Side-chain swaps in a minibinder against a Priestia DUF6792 protein

The site on this target, a DUF6792 domain-containing protein from Priestia, posed a problem of mixed chemistry. Its helices exposed greasy side chains that favor burial, while polar and charged groups among them and in nearby loops needed either partners or continued access to water. A 91-residue minibinder had to accommodate both with two helices. All structures and binding changes described here came from computer prediction, and none was measured in the laboratory.

Target sequence: MQNKSLLSDSLRNKLTQLEYKGLKGKEAKITKLFKEEMGEKPPKFEIYTSEEIGVGQASGFDGAAIHFYDKERKINQVYYIFRGTEPKKDFGDVVYDALGIGVGKQNTQIDDAQEMYDVVETNINRQVKGSSLKVERYGDGHSLGGNLISTLALLKKILLT

Starting binder sequence: SEKEERLARMKAEMIALAYRILDILKVINGSQNLLQDAKEALEENEGTGYAVILRAIISILEAKIKALDAESNASVKELEEQLEEFERVMQ

Here is the predicted structure of the unmutated complex.
Amino acid sequence: MQNKSLLSDSLRNKLTQLEYKGLKGKEAKITKLFKEEMGEKPPKFEIYTSEEIGVGQASGFDGAAIHFYDKERKINQVYYIFRGTEPKKDFGDVVYDALGIGVGKQNTQIDDAQEMYDVVETNINRQVKGSSLKVERYGDGHSLGGNLISTLALLKKILLT
Amino acid sequence: SEKEERLARMKAEMIALAYRILDILKVINGSQNLLQDAKEALEENEGTGYAVILRAIISILEAKIKALDAESNASVKELEEQLEEFERVMQ
């Protein structure tokens, strides 16, 4: 089925840049950006952040999701923005990790992203409770984010069958 | 029934593929983080013998990420196709 995303690529990029400063409490800024880019008011939306959910402090994972839900406009779309930060490493740590010696401690950011995804999806499912309007899901613009959201959505669908 | 057994096998294969994709994405994420760290270290160590090692590490990581990106893209497409086939068998 051909999907039409509510958000243009330009707007998605601007929201990704805004997420660097945190999306908590930024409903008015998101509304303003949407009006400027799309020429109309956004549909009703909810913002989820990794900070509010309590995910990512140890790993450096940082993420947000914006869920647009409007039955009259037939919109049910969620946009995930997943990012990570890490403490600066010195030369020895870089060489050590490149040699693969630290492999067993790699990389809990994807696990944290999966946890956030599960929490956000649970809240979305509760909010849309039995609506016939299917949720359409979008990841951020680089391939890692898109493939992660696609895989998580497919896995959930597979597990429910 | 034979249909039910086939569907169960297909479901198990799809789940395994999904987790394999997640494992690939974990390696990509870690490699991207390390690549950034190596580039920052190179900037701080220009003009030293360490720069040679850091450039080699960067080159290896870039090649690894490119290969894994391609594999993850192909694997997601494969998972989508398996789910479509599963749904066709279910009908």

Each step applied one or two swaps to the reference, meaning the best design up to that point, and was compared with it.

Step 1. Binder Leu22 to Ser, together with Leu79 to Gly, gave a large predicted loss of affinity. Leu22, in the first helix, had rested against target Thr151 and Leu152, and Leu79, in the second, against target Leu154 and Ile158. The variant could not be placed reliably on the target, so its contacts were unknown. Both swaps removed nonpolar bulk facing one target helix, and glycine also tends to destabilize helices. Either swap could have caused the loss, and neither was kept.

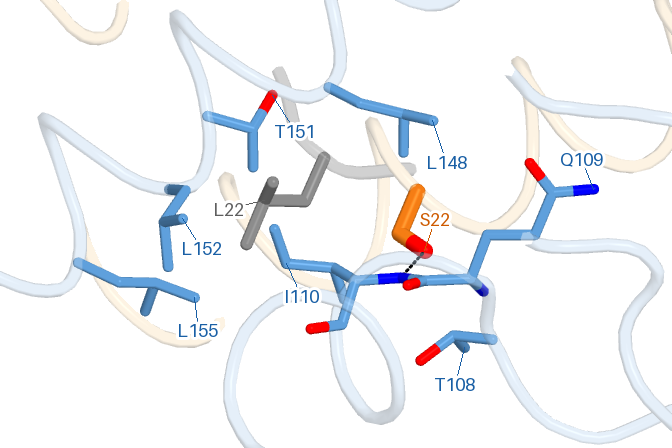
Leu22 to Ser near target Thr151, Leu152 and Leu155, with the old side chain in gray, the new one in orange and target residues in blue. Each close-up shows one of several predicted models, with close polar atoms joined by dashes; a bond that most other predictions lack is treated as absent in the text.

Step 2. Against the reference, the Tyr50 to Arg variant was predicted to be the stronger binder. This second-helix position lay against target Phe91 both before and after the swap. Elsewhere, binder Ile53 gained contact with Phe91, Leu54 reached target Val94, and Asn33 formed a hydrogen bond to target Gln109. Replacing a rigid ring with a flexible chain may have let the neighboring hydrophobic residues settle closer to the target. The variant became the reference.

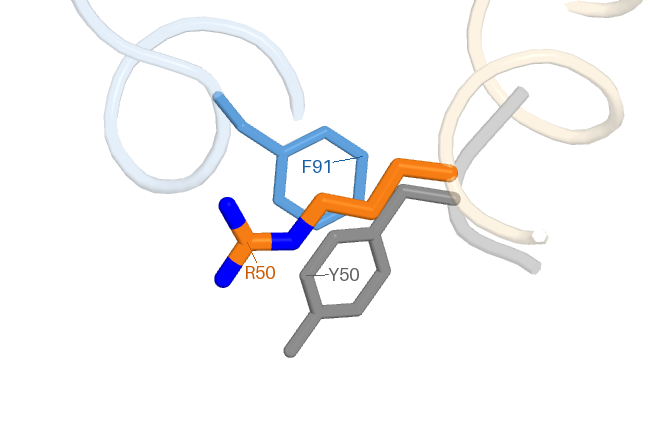
Tyr50 to Arg beside target Phe91.

Step 3. When Asn33 to Glu and Leu34 to Arg were introduced in the first helix, the computed verdict was severe impairment. Asn33 had hydrogen-bonded to target Glu86 and Gln109, while Leu34 had lain against target Val94, Asp97 and Ala98. No trustworthy binding arrangement emerged for the variant. Glu33 might have been repelled by Glu86, and Arg34 would have brought a charge into a largely nonpolar patch, despite the nearby Asp97. These effects could not be separated, and both swaps were dropped.

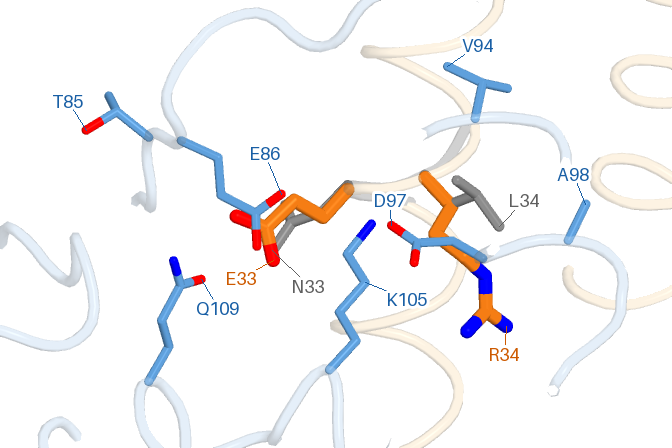
Asn33 to Glu and Leu34 to Arg, with the variant overlaid on the earlier design's pose near target Glu86, Val94, Asp97, Ala98 and Gln109.

Step 4. Lys26 to Arg in the binder's first helix left predicted binding essentially flat. Like lysine, arginine leaned against target Ile110 and formed a salt bridge with target Asp111. Both side chains offer a hydrocarbon stem with a positive tip, which probably made them interchangeable beside this pair of greasy and acidic residues. The reference kept Lys26.

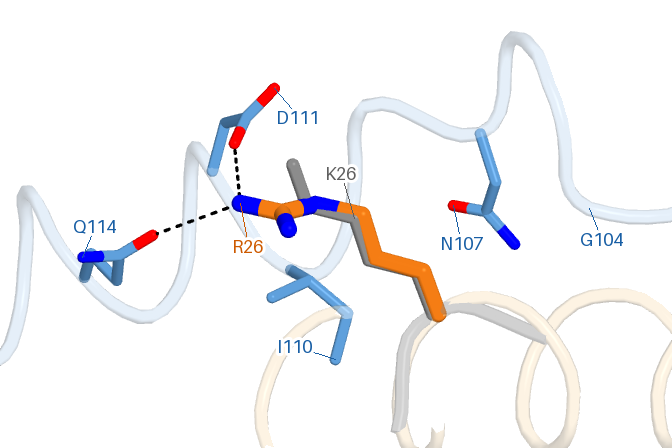
Lys26 to Arg near target Ile110, Asp111 and Gln114.

Step 5. After Ala38 to Val, modelled binding to the target was reduced. The alanine, in the first helix, had only grazed target Val94, and valine made fuller contact with it. However, binder Leu34 and Leu54 both lost Val94, and Ile57 lost target Val95. The branched side chain appeared to act as a wedge, gaining its own contact at the expense of the surrounding packing. Ala38 was retained.

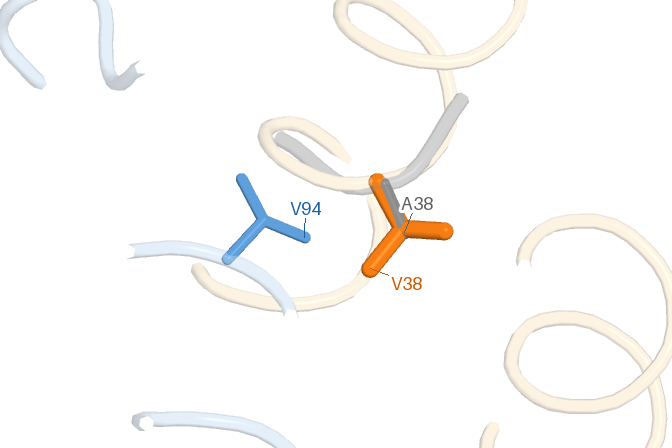
Ala38 to Val beside target Val94.

Step 6. With Ser72 to Phe in the second helix, the expected affinity was neither raised nor lowered appreciably. Serine had hydrogen-bonded to target Asn147, whereas the phenyl ring simply lay against it. Binder Asn73 and Val76 also lost their contacts with Asn147, and Ile15 lost target Ile158, while Gln32 gained a hydrogen bond to target Ser143. The gains and losses seemed to cancel, and the swap was not adopted.

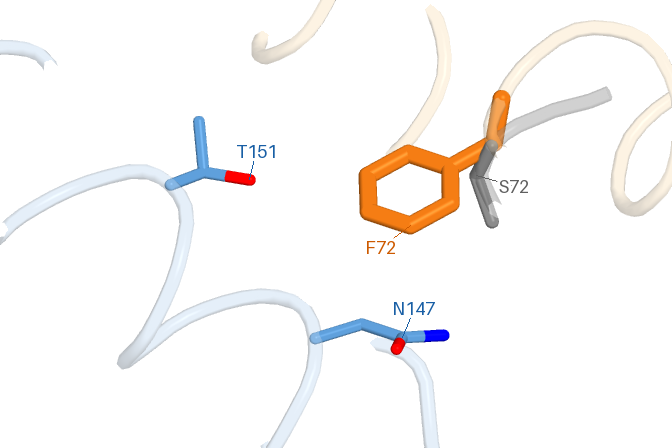
Ser72 to Phe near target Asn147 and Thr151.

Step 7. For Lys26 to Leu combined with Glu40 to Asp, both in the first helix, the predicted outcome was a steep loss of affinity. Lys26 had engaged target Ile110 and Asp111, while Glu40 had only brushed target Lys88. The variant's position on the target was too uncertain to assign contacts. Leucine could not preserve the salt bridge that lysine and arginine had both made, so it was the likelier cause, although a contribution from Asp40 was not excluded. The reference was unchanged.

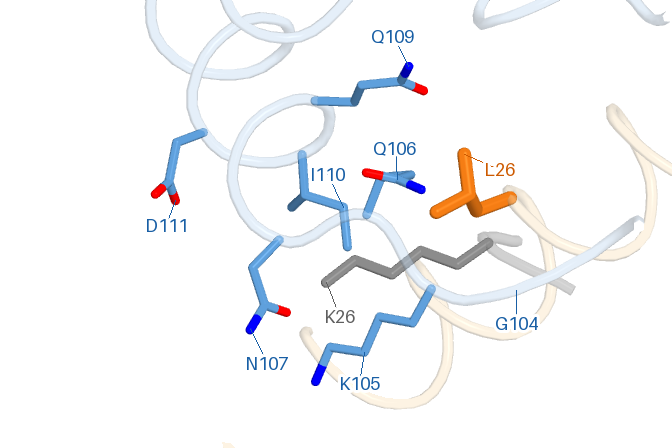
Lys26 to Leu near target Asn107, Ile110 and Asp111.

Step 8. The variant carrying Glu44 to Asp and Ile57 to Thr was predicted to bind more weakly than the reference. Glu44, in the first helix, had formed a salt bridge with target Lys88, but the shorter aspartate found no lasting partner. Ile57, in the second helix, had covered target Val95 and Ala98, whereas the smaller, more polar threonine only skimmed them and Val94. Binder Ile53 and Leu61 picked up Val95 and Ala98, respectively, but Leu34 shifted from Val94 and Ala98 toward target Lys89, and Asp37 lost its salt bridge to that lysine. Reduced reach at either position could have explained the result, and both swaps were discarded.

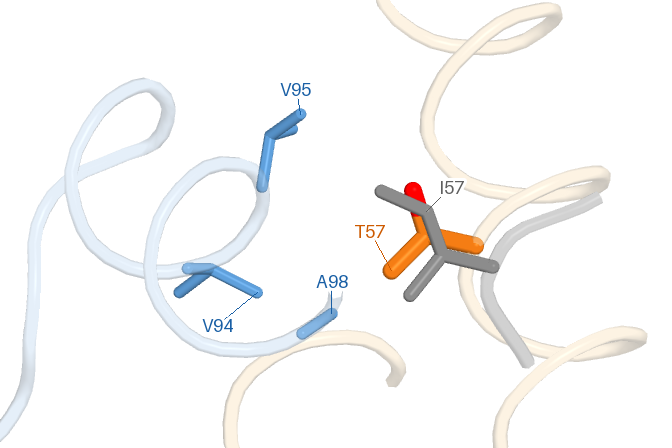
Ile57 to Thr near target Val94, Val95 and Ala98.

Step 9. When Arg50 to Gln was introduced, the computed verdict was no real change in binding. Glutamine lay against target Phe91, as arginine had. The benefit in step 2 was therefore unlikely to have depended on positive charge, and a flexible, nonaromatic side chain seemed sufficient. Arg50 stayed in the reference.

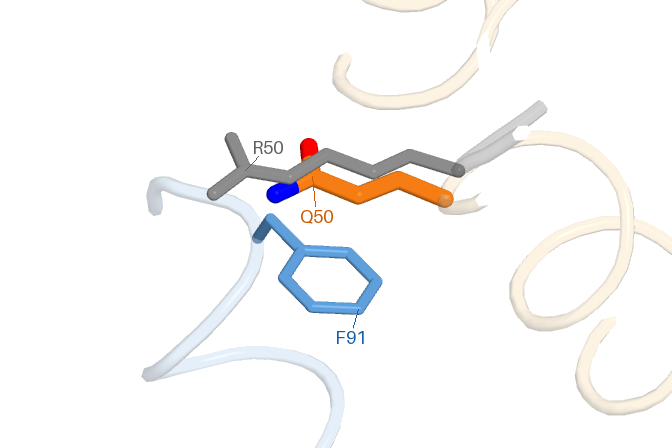
Arg50 to Gln beside target Phe91.

Step 10. Phe86 to Tyr, near the end of the binder's second helix, left predicted binding about level. Phenylalanine had rested on target Thr161, which tyrosine met only lightly. This peripheral contact apparently contributed little, and the added hydroxyl found no hydrogen-bond partner on the target. The swap was not carried forward.

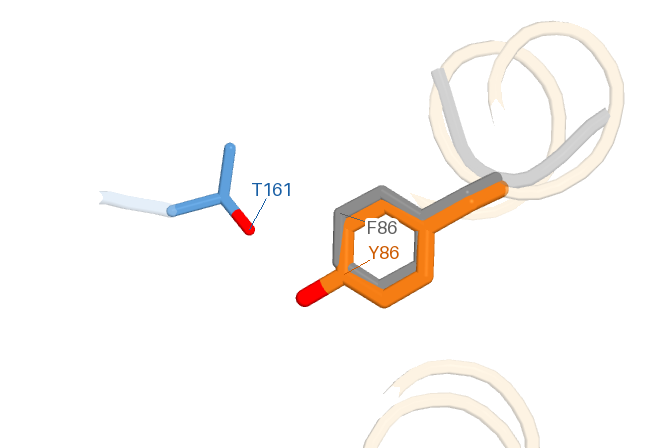
Phe86 to Tyr beside target Thr161.

Step 11. After Gln32 to Glu and Leu83 to Tyr, modelled binding was improved. Gln32, in the first helix, had made only glancing contact with target Leu144, whereas glutamate lay against target His142 and hydrogen-bonded to both His142 and Ser143. Leu83, in the second helix, had contacted target Lys157, and tyrosine extended that coverage to Leu154 and Ile158. Binder Ile28 also reached Ser143, although Leu79 lost Ile158 and Glu87 lost its salt bridge to Lys157. A carboxylate plausibly suited the polar loop, and a broad ring the hydrocarbon surface of the helix, but neither swap was tested alone. Both entered the reference.

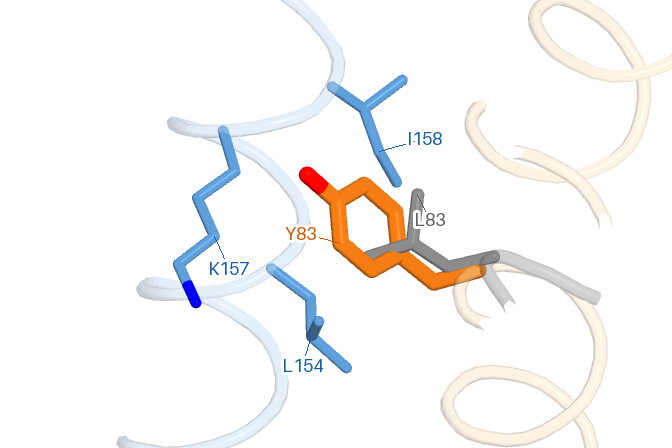
Leu83 to Tyr near target Leu154, Lys157 and Ile158.

Step 12. With Ile24 to Met, the expected affinity stayed about where it was. Neither side chain at this first-helix position made persistent contact with the target, so exchanging one hydrophobic residue for another presumably left the interface undisturbed. Ile24 was retained.

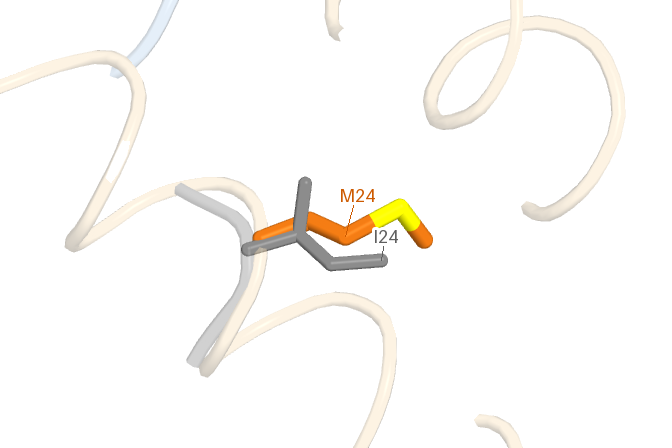
Ile24 to Met, with no target residue close enough to be drawn.

Step 13. For Met14 to Phe in the first helix, the predicted outcome was little or no change in affinity. Methionine had contacted target Ile158, and phenylalanine touched Leu154 as well. Binder Leu79 gained target Thr151 and Phe86 gained Ile158, while Glu80 lost Leu154. The ring appeared to fit, but the new contacts brought no evident benefit, perhaps because this patch was already well covered. Met14 stayed.

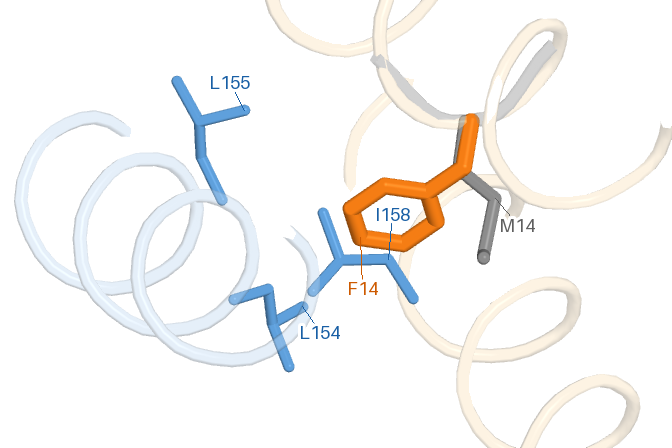
Met14 to Phe near target Leu154, Leu155 and Ile158.

Step 14. The variant with Leu25 to Phe and Leu34 to Phe, both in the first helix, was predicted to be a far weaker binder than the reference. Phe25 kept the leucine's contacts with target Asn147 and Leu148. Phe34 kept target Asp97 but exchanged Val94 and Ala98 for Val103. Binder Asp37 came close to the like-charged Asp97, Ser72 lost its hydrogen bond to Asn147, and Glu80 lost target Leu154, while Met90 gained target Thr161. The rings may have been too bulky for spaces that fitted leucine. The contacts changed more at position 34, but that did not establish which swap was responsible, and both were rejected.

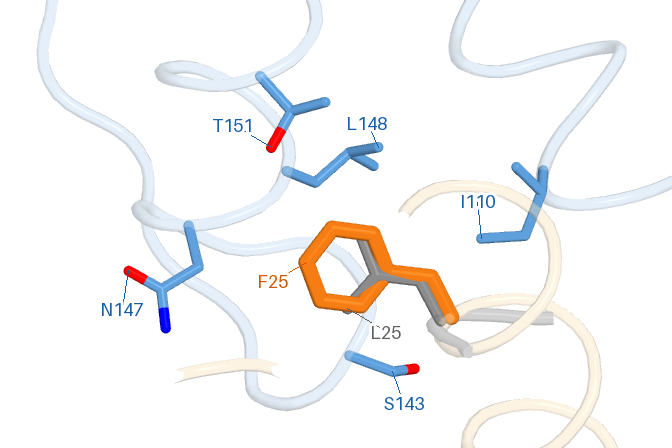
Leu25 to Phe near target Asn147, Leu148 and Thr151.

Step 15. When Leu79 to Met was introduced, the computed verdict was impaired binding. Methionine preserved this second-helix position's contact with target Leu154 and added Thr151, and binder Leu25 gained target Leu144. Farther away, Ile28 lost target Ser143, Asn29 lost its hydrogen bond to that serine, and Glu32 no longer lay against target His142. The local contacts did not explain the loss, though the longer side chain may have shifted the binder enough to loosen its hold on the loop. Leu79 was retained.

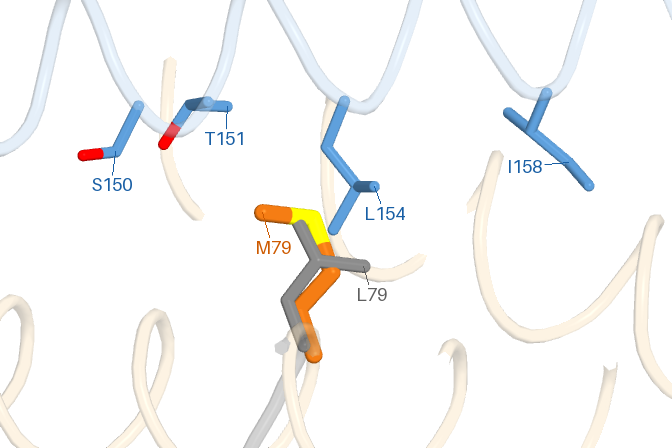
Leu79 to Met near target Thr151, Leu154 and Ile158.

The best design overall was the reference from step 11, which differed from the start by Gln32 to Glu, Tyr50 to Arg and Leu83 to Tyr. Its modelled interface was of high confidence, and its predicted binding was far better than that of the starting design.

Final binder sequence: SEKEERLARMKAEMIALAYRILDILKVINGSENLLQDAKEALEENEGTGRAVILRAIISILEAKIKALDAESNASVKELEEQYEEFERVMQ

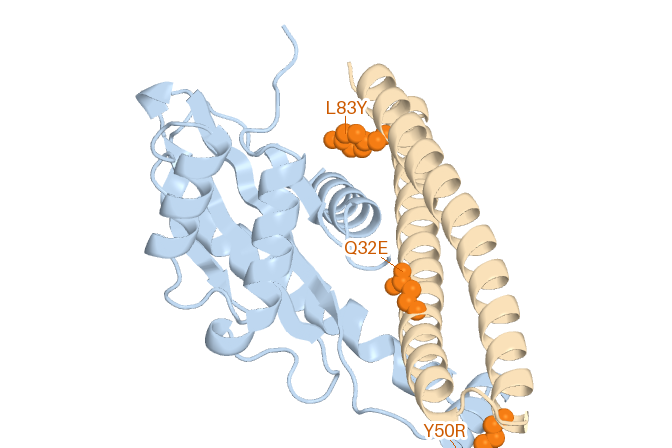
The final complex, with the target in pale blue, the binder in pale orange and the side chains that differ from the start as orange spheres.

Taken together, the predictions favored closely fitted hydrophobic side chains on two target patches. The helix running from target Asn147 to Leu159 was covered by binder residues including Met14, Ile15, Leu22, Leu25, Leu79 and Tyr83. Leucine was preferred to methionine at position 79, and an aromatic ring was accommodated at 14 and 83. The patch formed by target Phe91, Val94, Val95 and Ala98 was covered by binder Leu34, Ile53, Leu54 and Ile57. Beside it, the predictions favored a small alanine at 38 and a flexible arginine or glutamine at 50.

Around these patches, the favored design supplied polar partners. It placed a long, positive side chain at binder position 26 for target Ile110 and Asp111, asparagines at 29 and 33 for Gln109, and Glu32 for His142 and Ser143. Binder Asp37 and Glu44 paired with target Lys89 and Lys88, respectively. The swaps tried at positions 24, 72 and 86 made little predicted difference.

The predictions argued against crowding target Val94, as valine at binder position 38 appeared to do. With less certainty, because the evidence came from paired swaps, they also disfavored shrinking the hydrophobic residues at 22, 57 and 79, putting aromatic rings at 25 and 34, introducing charges at 33 and 34, and losing the salt bridges from 26 and 44. An added contact was not enough in itself, and the predictions favored side chains that let the binder keep its hold on both patches and the polar residues around them.